# A nanobody against an antibiotic biosynthesis monooxygenase

The target is an antibiotic biosynthesis monooxygenase from Haloarculaceae.

Target sequence: MYLVTFEFVQERVDDEWRALNDRVQEAAESNPAYAGRDVWHRGDRTLVAYRWETAEGLQRFREHPVHREAKARYEEWYGGFEVTIAEVLTEYGDGGLDGEE

Starting nanobody, numbered sequentially along the chain: QVQLVESGGGLVQPGGSLRLSCAASGISIRIKSMGWYRQAPGKQRELVARSSSDGRIKYADSVKGRFTISRDNDKSTVYLQMNSLKPEDTAVYYCNIIYVRRGGEWPEESWGQGTQVTVSS

Modelled complex:
Amino acid sequence: MYLVTFEFVQERVDDEWRALNDRVQEAAESNPAYAGRDVWHRGDRTLVAYRWETAEGLQRFREHPVHREAKARYEEWYGGFEVTIAEVLTEYGDGGLDGEE
Amino acid sequence: QVQLVESGGGLVQPGGSLRLSCAASGISIRIKSMGWYRQAPGKQRELVARSSSDGRIKYADSVKGRFTISRDNDKSTVYLQMNSLKPEDTAVYYCNIIYVRRGGEWPEESWGQGTQVTVSS
Repeated sequence: MYLVTFEFVQERVDDEWRALNDRVQEAAESNPAYAGRDVWHRGDRTLVAYRWETAEGLQRFREHPVHREAKARYEEWYGGFEVTIAEVLTEYGDGGLDGEE
Repeated sequence: QVQLVESGGGLVQPGGSLRLSCAASGISIRIKSMGWYRQAPGKQRELVARSSSDGRIKYADSVKGRFTISRDNDKSTVYLQMNSLKPEDTAVYYCNIIYVRRGGEWPEESWGQGTQVTVSS
């Protein structure tokens, strides 16, 4: 399991960004290694936490044409960003966040 | 529904001053990023000033030292004090807010209708 965080400051949110973002999320969700995302906000900051089952699957997503387009164009919308890629050693909880599925 | 209404534009001589106001309704501005943009005829809309909820402020280089953004969270209003105005500052000025809708995952933005500022001798 890999945890990838993408933190950014958003300065514009136009229709072009929304369409590109939808395509990025579709590319992630269609990847067999995709294991979900969580999106958090604090003021003008957004943090997206992605989970990937395998490093190979994560690498395929990073090389996806839509991801490369988003990376090339980020300055059109973002005032800054930071990416962290980590391998998950362990996860635990009391189940109180998941509700009943 | 989020609505932004700008006011305070007008005709002013070079070297003059104006204070723009942007009143927000349908949303609290306390923890939101709000900003001023401007668009002159035939040009792209450009950032003028942006204020985050944590006190960080960003100005376009062309307005630093002349313009001041401020907010009054209790009045749900953001201001742009414009001093030492130049003909190059002539544009429609727009208020912007970035927020996440209740139940939404991704940020959205809303704009006011704009207020004209004209700097002319």

All structures and binding changes described here are computational predictions, not experimental observations.

## CDR3 and the target's strands and loops

The first mutant combined E105D and E109Y in the binder's CDR3, and predicted binding was greatly reduced. E105 had formed a salt bridge with target R37, lain against V39 and hydrogen-bonded to H41 through its backbone. E109 had paired with target R12 and hydrogen-bonded to the V13 backbone. The mutant could not be placed reliably, perhaps because aspartate has a shorter reach and tyrosine lacks the charge.

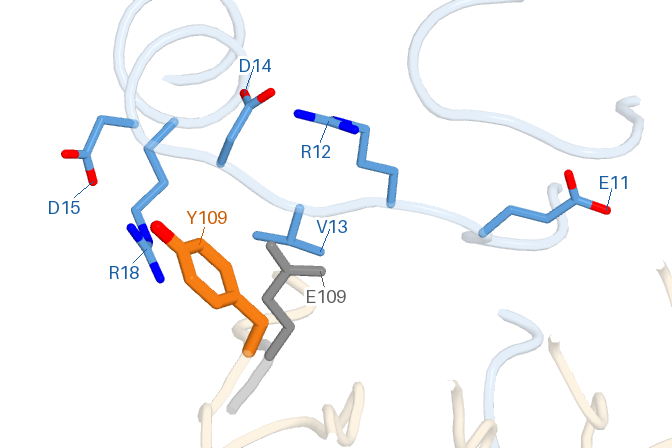
Binder substitution E109Y near target R12 and V13, with the old side chain gray, the new one orange and target residues blue. Here and below, any dashes link polar atoms that lie close in one sampled model; some don't hold up in repeat predictions, and the text doesn't count them.

I98H with V100T, also in CDR3, was expected to give a much weaker binder. I98 had rested on target E11 and V13, and V100 on H41. Both nonpolar contacts were handed to more polar side chains, which may explain why no dependable pose emerged.

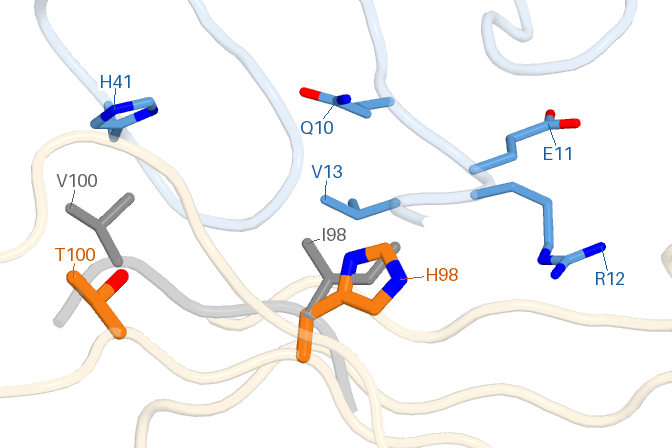
Binder substitutions I98H and V100T near target E11, V13 and H41.

## CDR1 and CDR2 beside target E11 and D44

The CDR2 pair R50V and S52A was expected to hurt binding. R50 had only grazed target E11, and S52 target D44. Such light contacts do not explain the result, and the mutant's position was uncertain.

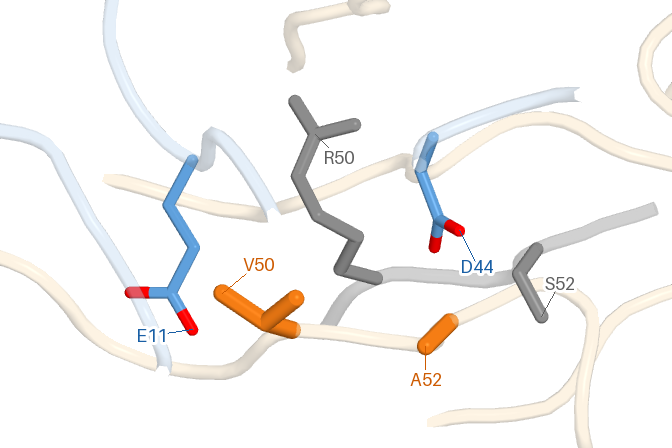
Binder substitutions R50V and S52A beside target E11 and D44.

K32Q in CDR1, together with I98V, was predicted to boost binding. K32 had lacked a steady partner, whereas Q32 lay against target G43. The smaller V98 kept target E11 and V13 and added Q10. Binder I31 also met G43 and formed a backbone-to-backbone hydrogen bond with target D44, while R50 replaced framework Y37 in bonding to the target's E11 backbone. The pair probably seated the binder more closely on both target loops, and this mutant became the running best.

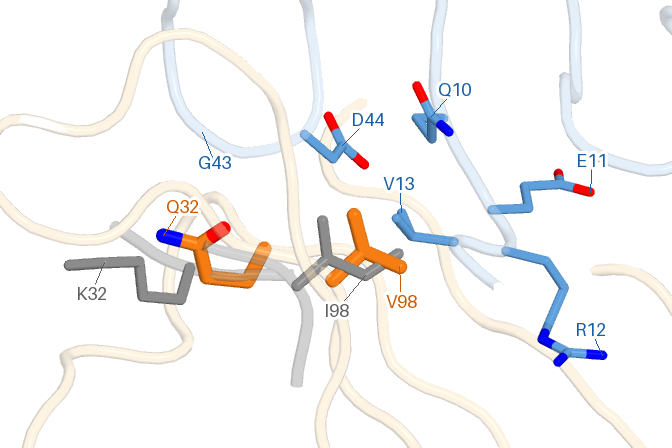
Binder substitutions I98V and K32Q with target Q10, E11, V13 and G43.

## CDR3 positions 105 to 107 and their surroundings

Predicted binding was reduced by S52H with W106L. H52 gained hydrogen bonds to target E11 and D44. However, W106 had spread across target W17, N21, Q25, R37, V39 and V48, and leucine only brushed the first two. Losing the broad ring between helix and strands probably outweighed the new bonds.

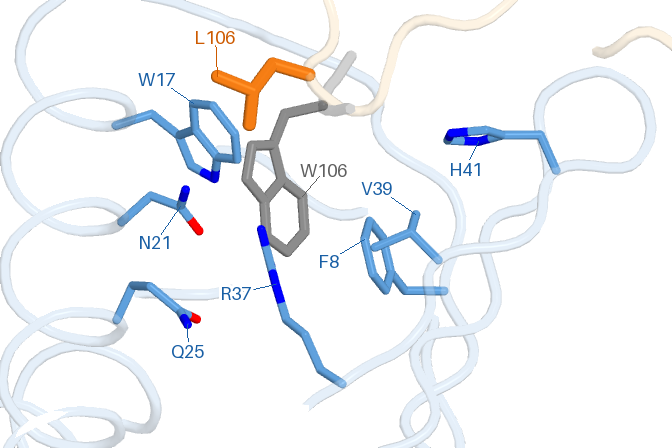
Binder substitution W106L facing target W17, N21, R37 and V39.

R50N plus P107F was expected to reduce affinity sharply. N50 still touched target E11 but lost arginine's hydrogen bond to its backbone. F107 kept proline's contacts with target Q10 and H41 and added V13 and D44, but binder V98, E105 and W106 each lost contact with a target valine. The bulky ring may have displaced its neighbours.

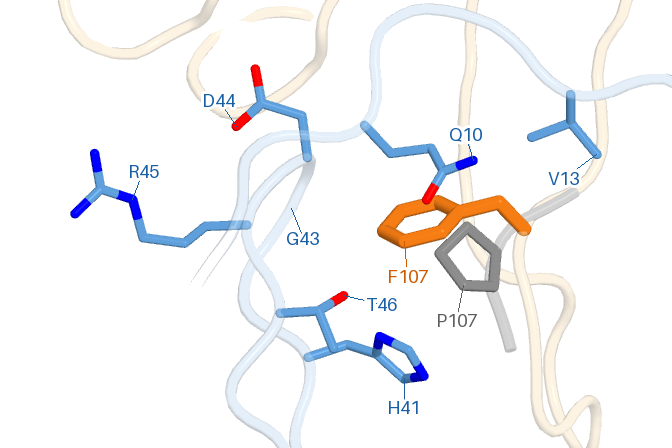
Binder substitution P107F among target Q10, V13, H41 and D44.

With I31S and P107R, predicted binding was improved. S31 preserved the contact with target G43 and the backbone bond to D44. R107 gave up target Q10 but lay along H41 and D44, hydrogen-bonding to T46 and the backbones of G43 and R45. Arginine's several hydrogen-bond donors plausibly suit a loop offering backbone oxygens. Both substitutions entered the running best.

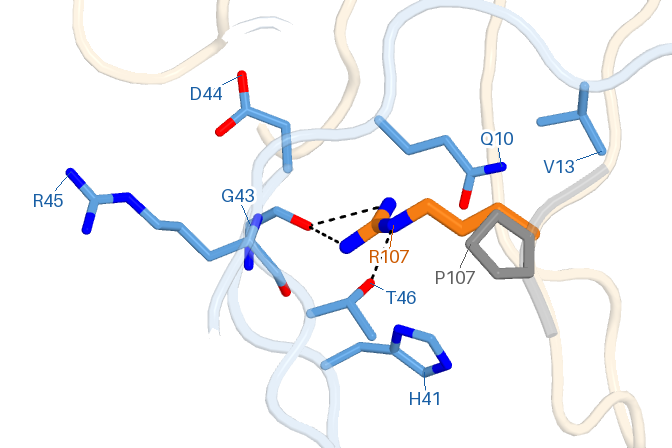
Binder substitution P107R beside target H41, G43, D44, R45 and T46.

E105M and E109Q were predicted to diminish binding severely, and the model found no trustworthy complex. Both replacements are roughly as long as glutamate but neutral, suggesting that at least one of the salt bridges to target R37 and R12 mattered.

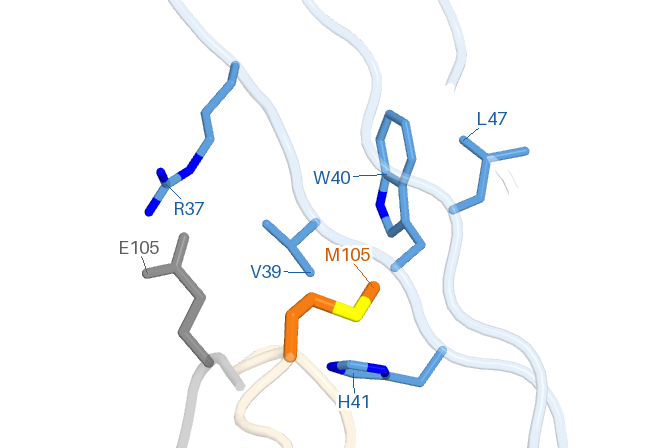
Binder substitution E105M, overlaid on the earlier pose, near target R37, V39 and H41.

The mutant carrying S31Y and R107E was expected to be a weaker binder. Y31 kept the backbone bond to target D44 but left G43. E107 touched target Q10 and still bonded to T46, but lost H41, D44 and both bonds to the loop backbone. A carboxylate cannot donate those bonds, which likely contributed.

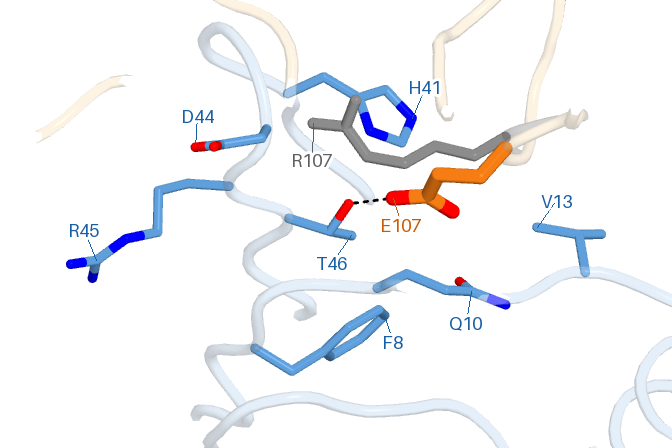
Binder substitution R107E near target Q10, H41, D44 and T46.

## Around the target's E11–V13 loop

S33Y in CDR1, paired with V98L, was expected to hurt binding badly. S33 had just skimmed target D44, and V98 had sat on E11 and V13. Either larger side chain might crowd the interface, though no reliable pose was available to show it.

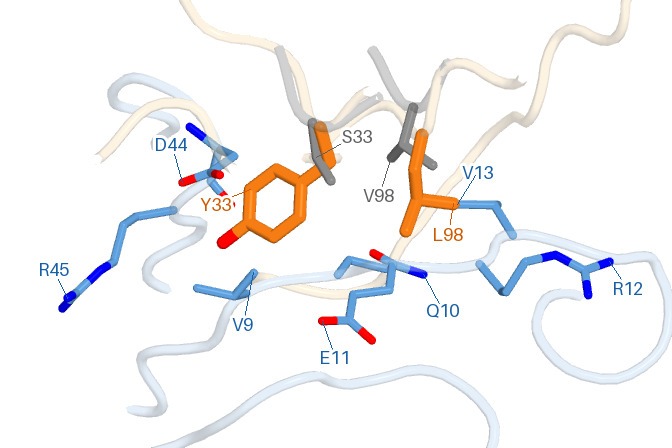
Binder substitutions V98L and S33Y, overlaid on the earlier pose, near target E11, V13 and D44.

Predicted binding was also greatly reduced for V98I with V100S. The restored isoleucine touched target E11 and V13 as valine had, while S100 nearly let go of H41. Binder S53 lost a backbone bond to target D44, although R56 gained a salt bridge there. These modest shifts do not readily explain so large a drop.

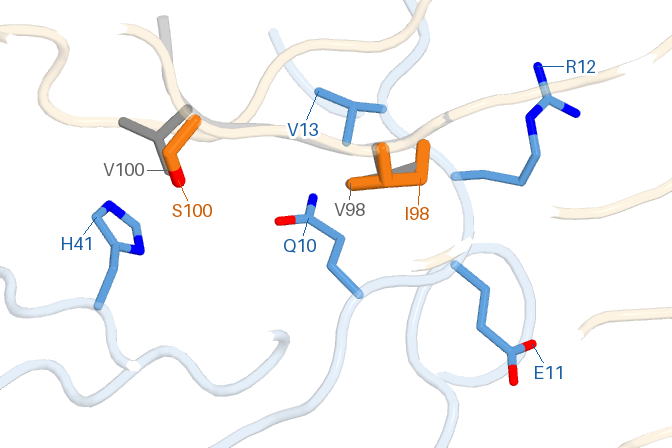
Binder substitutions V98I and V100S with target E11, V13 and H41.

S52K with E108L was expected to make a far weaker binder, with no settled position on the target. The original residues had only fleeting contact with target D44 and V13, respectively, so lost contacts offer little explanation.

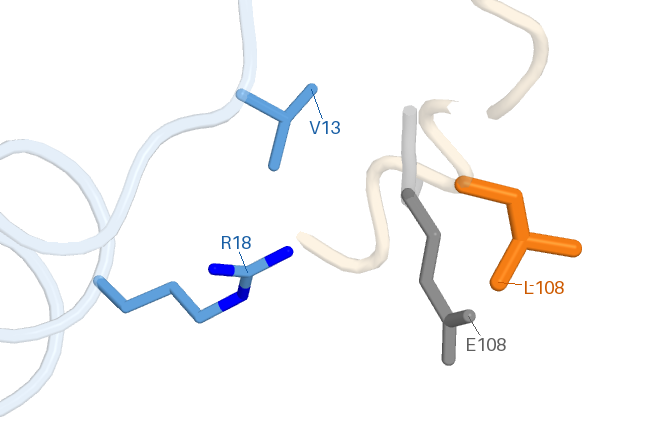
Binder substitution E108L, overlaid on the earlier pose, near target V13 and R18.

Combining S52D and E109K was predicted to diminish binding greatly. The pose was again unresolved, but charge offers a possible reason. Aspartate would sit near the acidic target D44, and lysine would face target R12 where glutamate had formed a salt bridge.

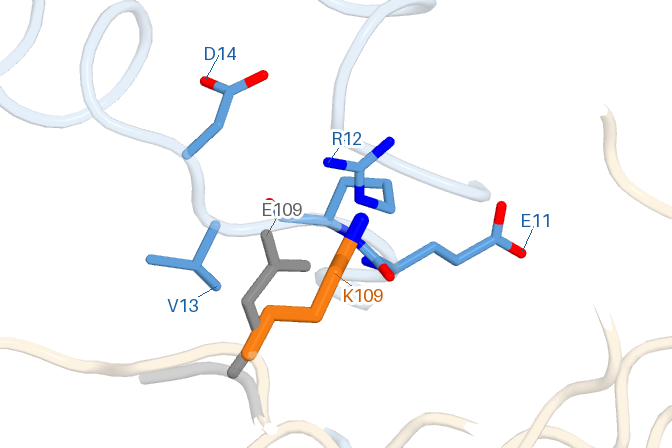
Binder substitution E109K, overlaid on the earlier pose, beside target R12 and V13.

S33R and W106Y were expected to reduce affinity substantially. R33 formed salt bridges with target E11 and D44, but binder K58 lost its own bridge to E11 and R50 traded its backbone bond for one. Y106 stayed on target W17 and hydrogen-bonded to N21 and R37, yet no longer reached V39 or V48. As with leucine, the smaller side chain may have covered too little nonpolar surface.

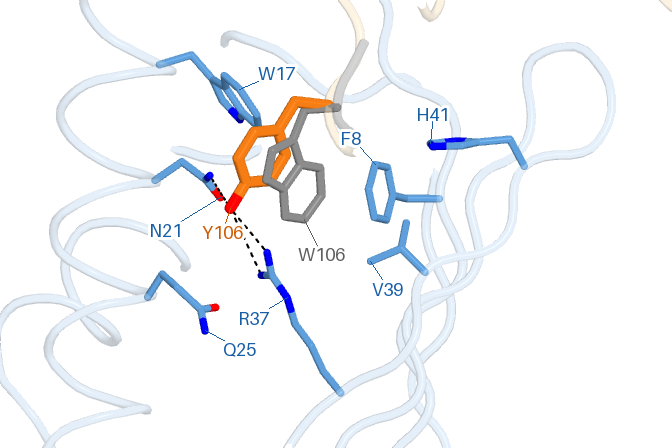
Binder substitution W106Y facing target W17, N21, R37 and V39.

## CDR2 and the target's G43–D44 loop

For R50H with S53R, predicted binding was reduced. H50 touched target E11 without bonding to its backbone. S53 had made several hydrogen bonds with target D44, whereas R53 kept only the one from its own backbone and brought positive charge near target R42. Either change could have been costly.

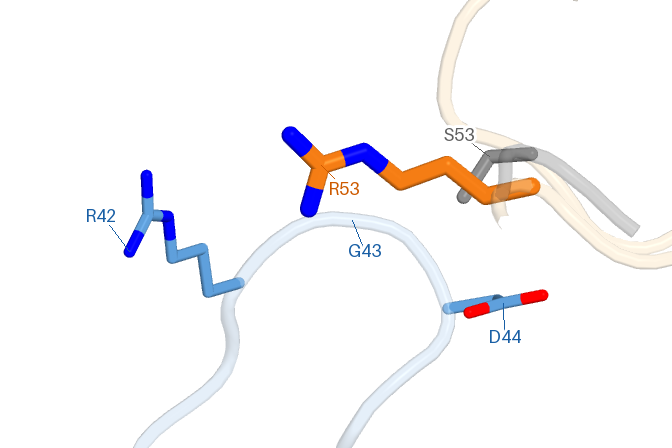
Binder substitution S53R beside target R42, G43 and D44.

S52R and V100T left predicted binding essentially unchanged, so the running best stayed. R52 touched target V9 and formed a salt bridge with D44, but approached the like-charged R45. T100 scarcely reached target H41. Gains and losses may have cancelled, and a weakened contact at position 100 was evidently not always decisive.

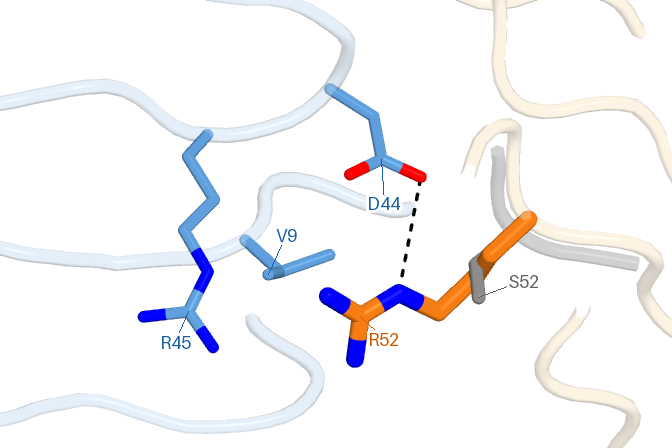
Binder substitution S52R among target V9, D44 and R45.

S33H together with E108W was expected to hurt binding greatly. Both put rings where the binder had only grazed target D44 and V13. Crowding is possible, but the complex was too uncertain to tell.

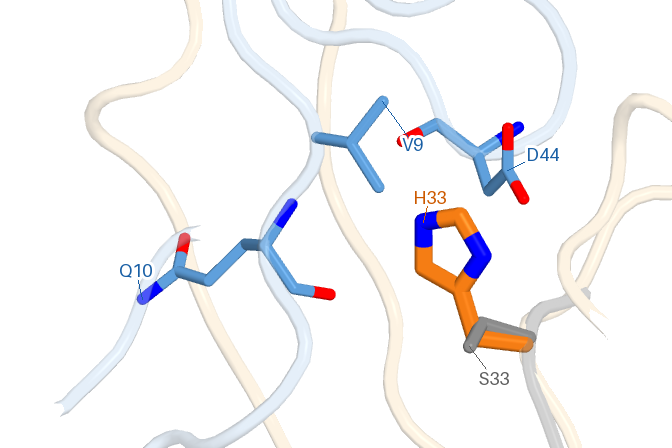
Binder substitution S33H, overlaid on the earlier pose, near target V9, Q10 and D44.

A weaker binder was expected from S33I with R50Y. I33 pressed against target D44, and Y50 hydrogen-bonded to E11, though no longer to its backbone. Binder S53 lost two backbone-involving bonds with D44, and V98 left E11. The new contacts seem to have come at the expense of existing ones.

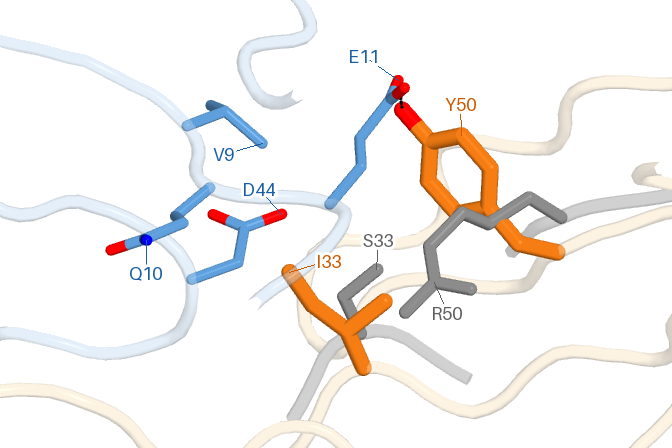
Binder substitutions R50Y and S33I near target E11 and D44.

S52G with D54E was expected to enhance affinity. G52, like serine, hardly met target D44. D54 had held its negative charge close to D44, whereas E54 had no steady target contact. Binder S53 now nestled against D44, and R56 hydrogen-bonded to the backbone of target G79. Relieved repulsion or a more flexible CDR2 could be responsible, and both substitutions joined the running best.

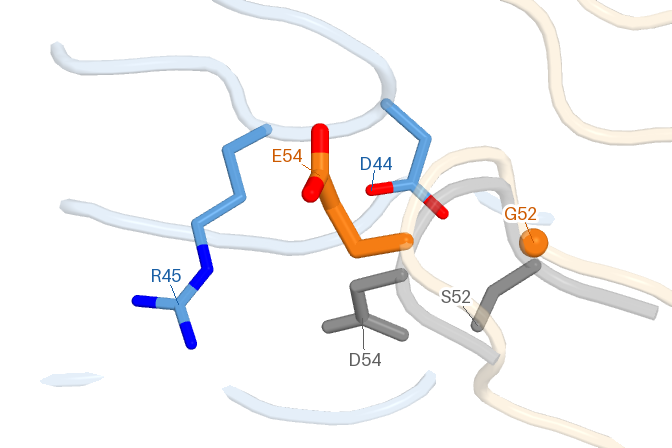
Binder substitutions D54E and S52G near target D44 and R45.

## What this target wants from a binder

That last mutant was the best overall, carrying I31S, K32Q, S52G, D54E, I98V and P107R. Its modelled interface was confident, and its predicted binding was greatly improved over the start.

Final nanobody: QVQLVESGGGLVQPGGSLRLSCAASGISIRSQSMGWYRQAPGKQRELVARSGSEGRIKYADSVKGRFTISRDNDKSTVYLQMNSLKPEDTAVYYCNIVYVRRGGEWREESWGQGTQVTVSS

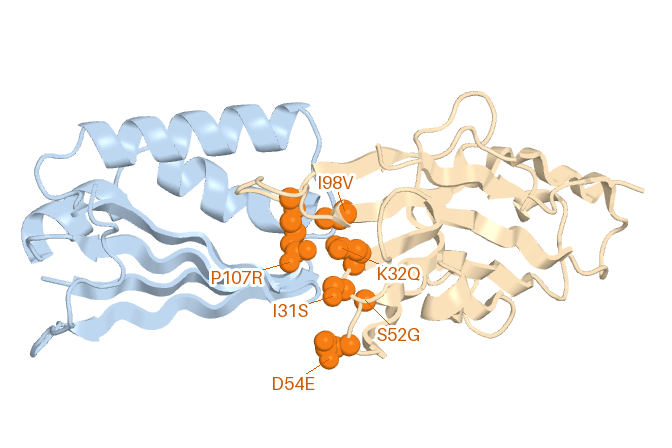
The final complex, with the target pale blue, the binder pale orange and side chains that differ from the start as orange spheres.

Because substitutions came in pairs, individual preferences remain inferences. In CDR3, the predictions favor glutamates at 105 and 109 opposite target R37 and R12, and tryptophan at 106 spanning target W17, N21, V39 and V48. They also favor arginine at 107, donating hydrogen bonds around target G43 to T46, and compact valines at 98 and 100 against target E11, V13 and H41.

Outside CDR3, they favor basic residues around target E11, supplied by binder R50, R56 and K58. Target D44 is held by the backbone of binder position 31 and a small, polar S53, with glycine favored at 52, although arginine was tolerated there.

The predictions argue against removing the CDR3 salt bridges, shrinking W106, replacing R50, enlarging S33, putting bulky nonpolar groups at 108 or placing acidic side chains close to target D44. New contacts were often not enough when existing ones were lost with them.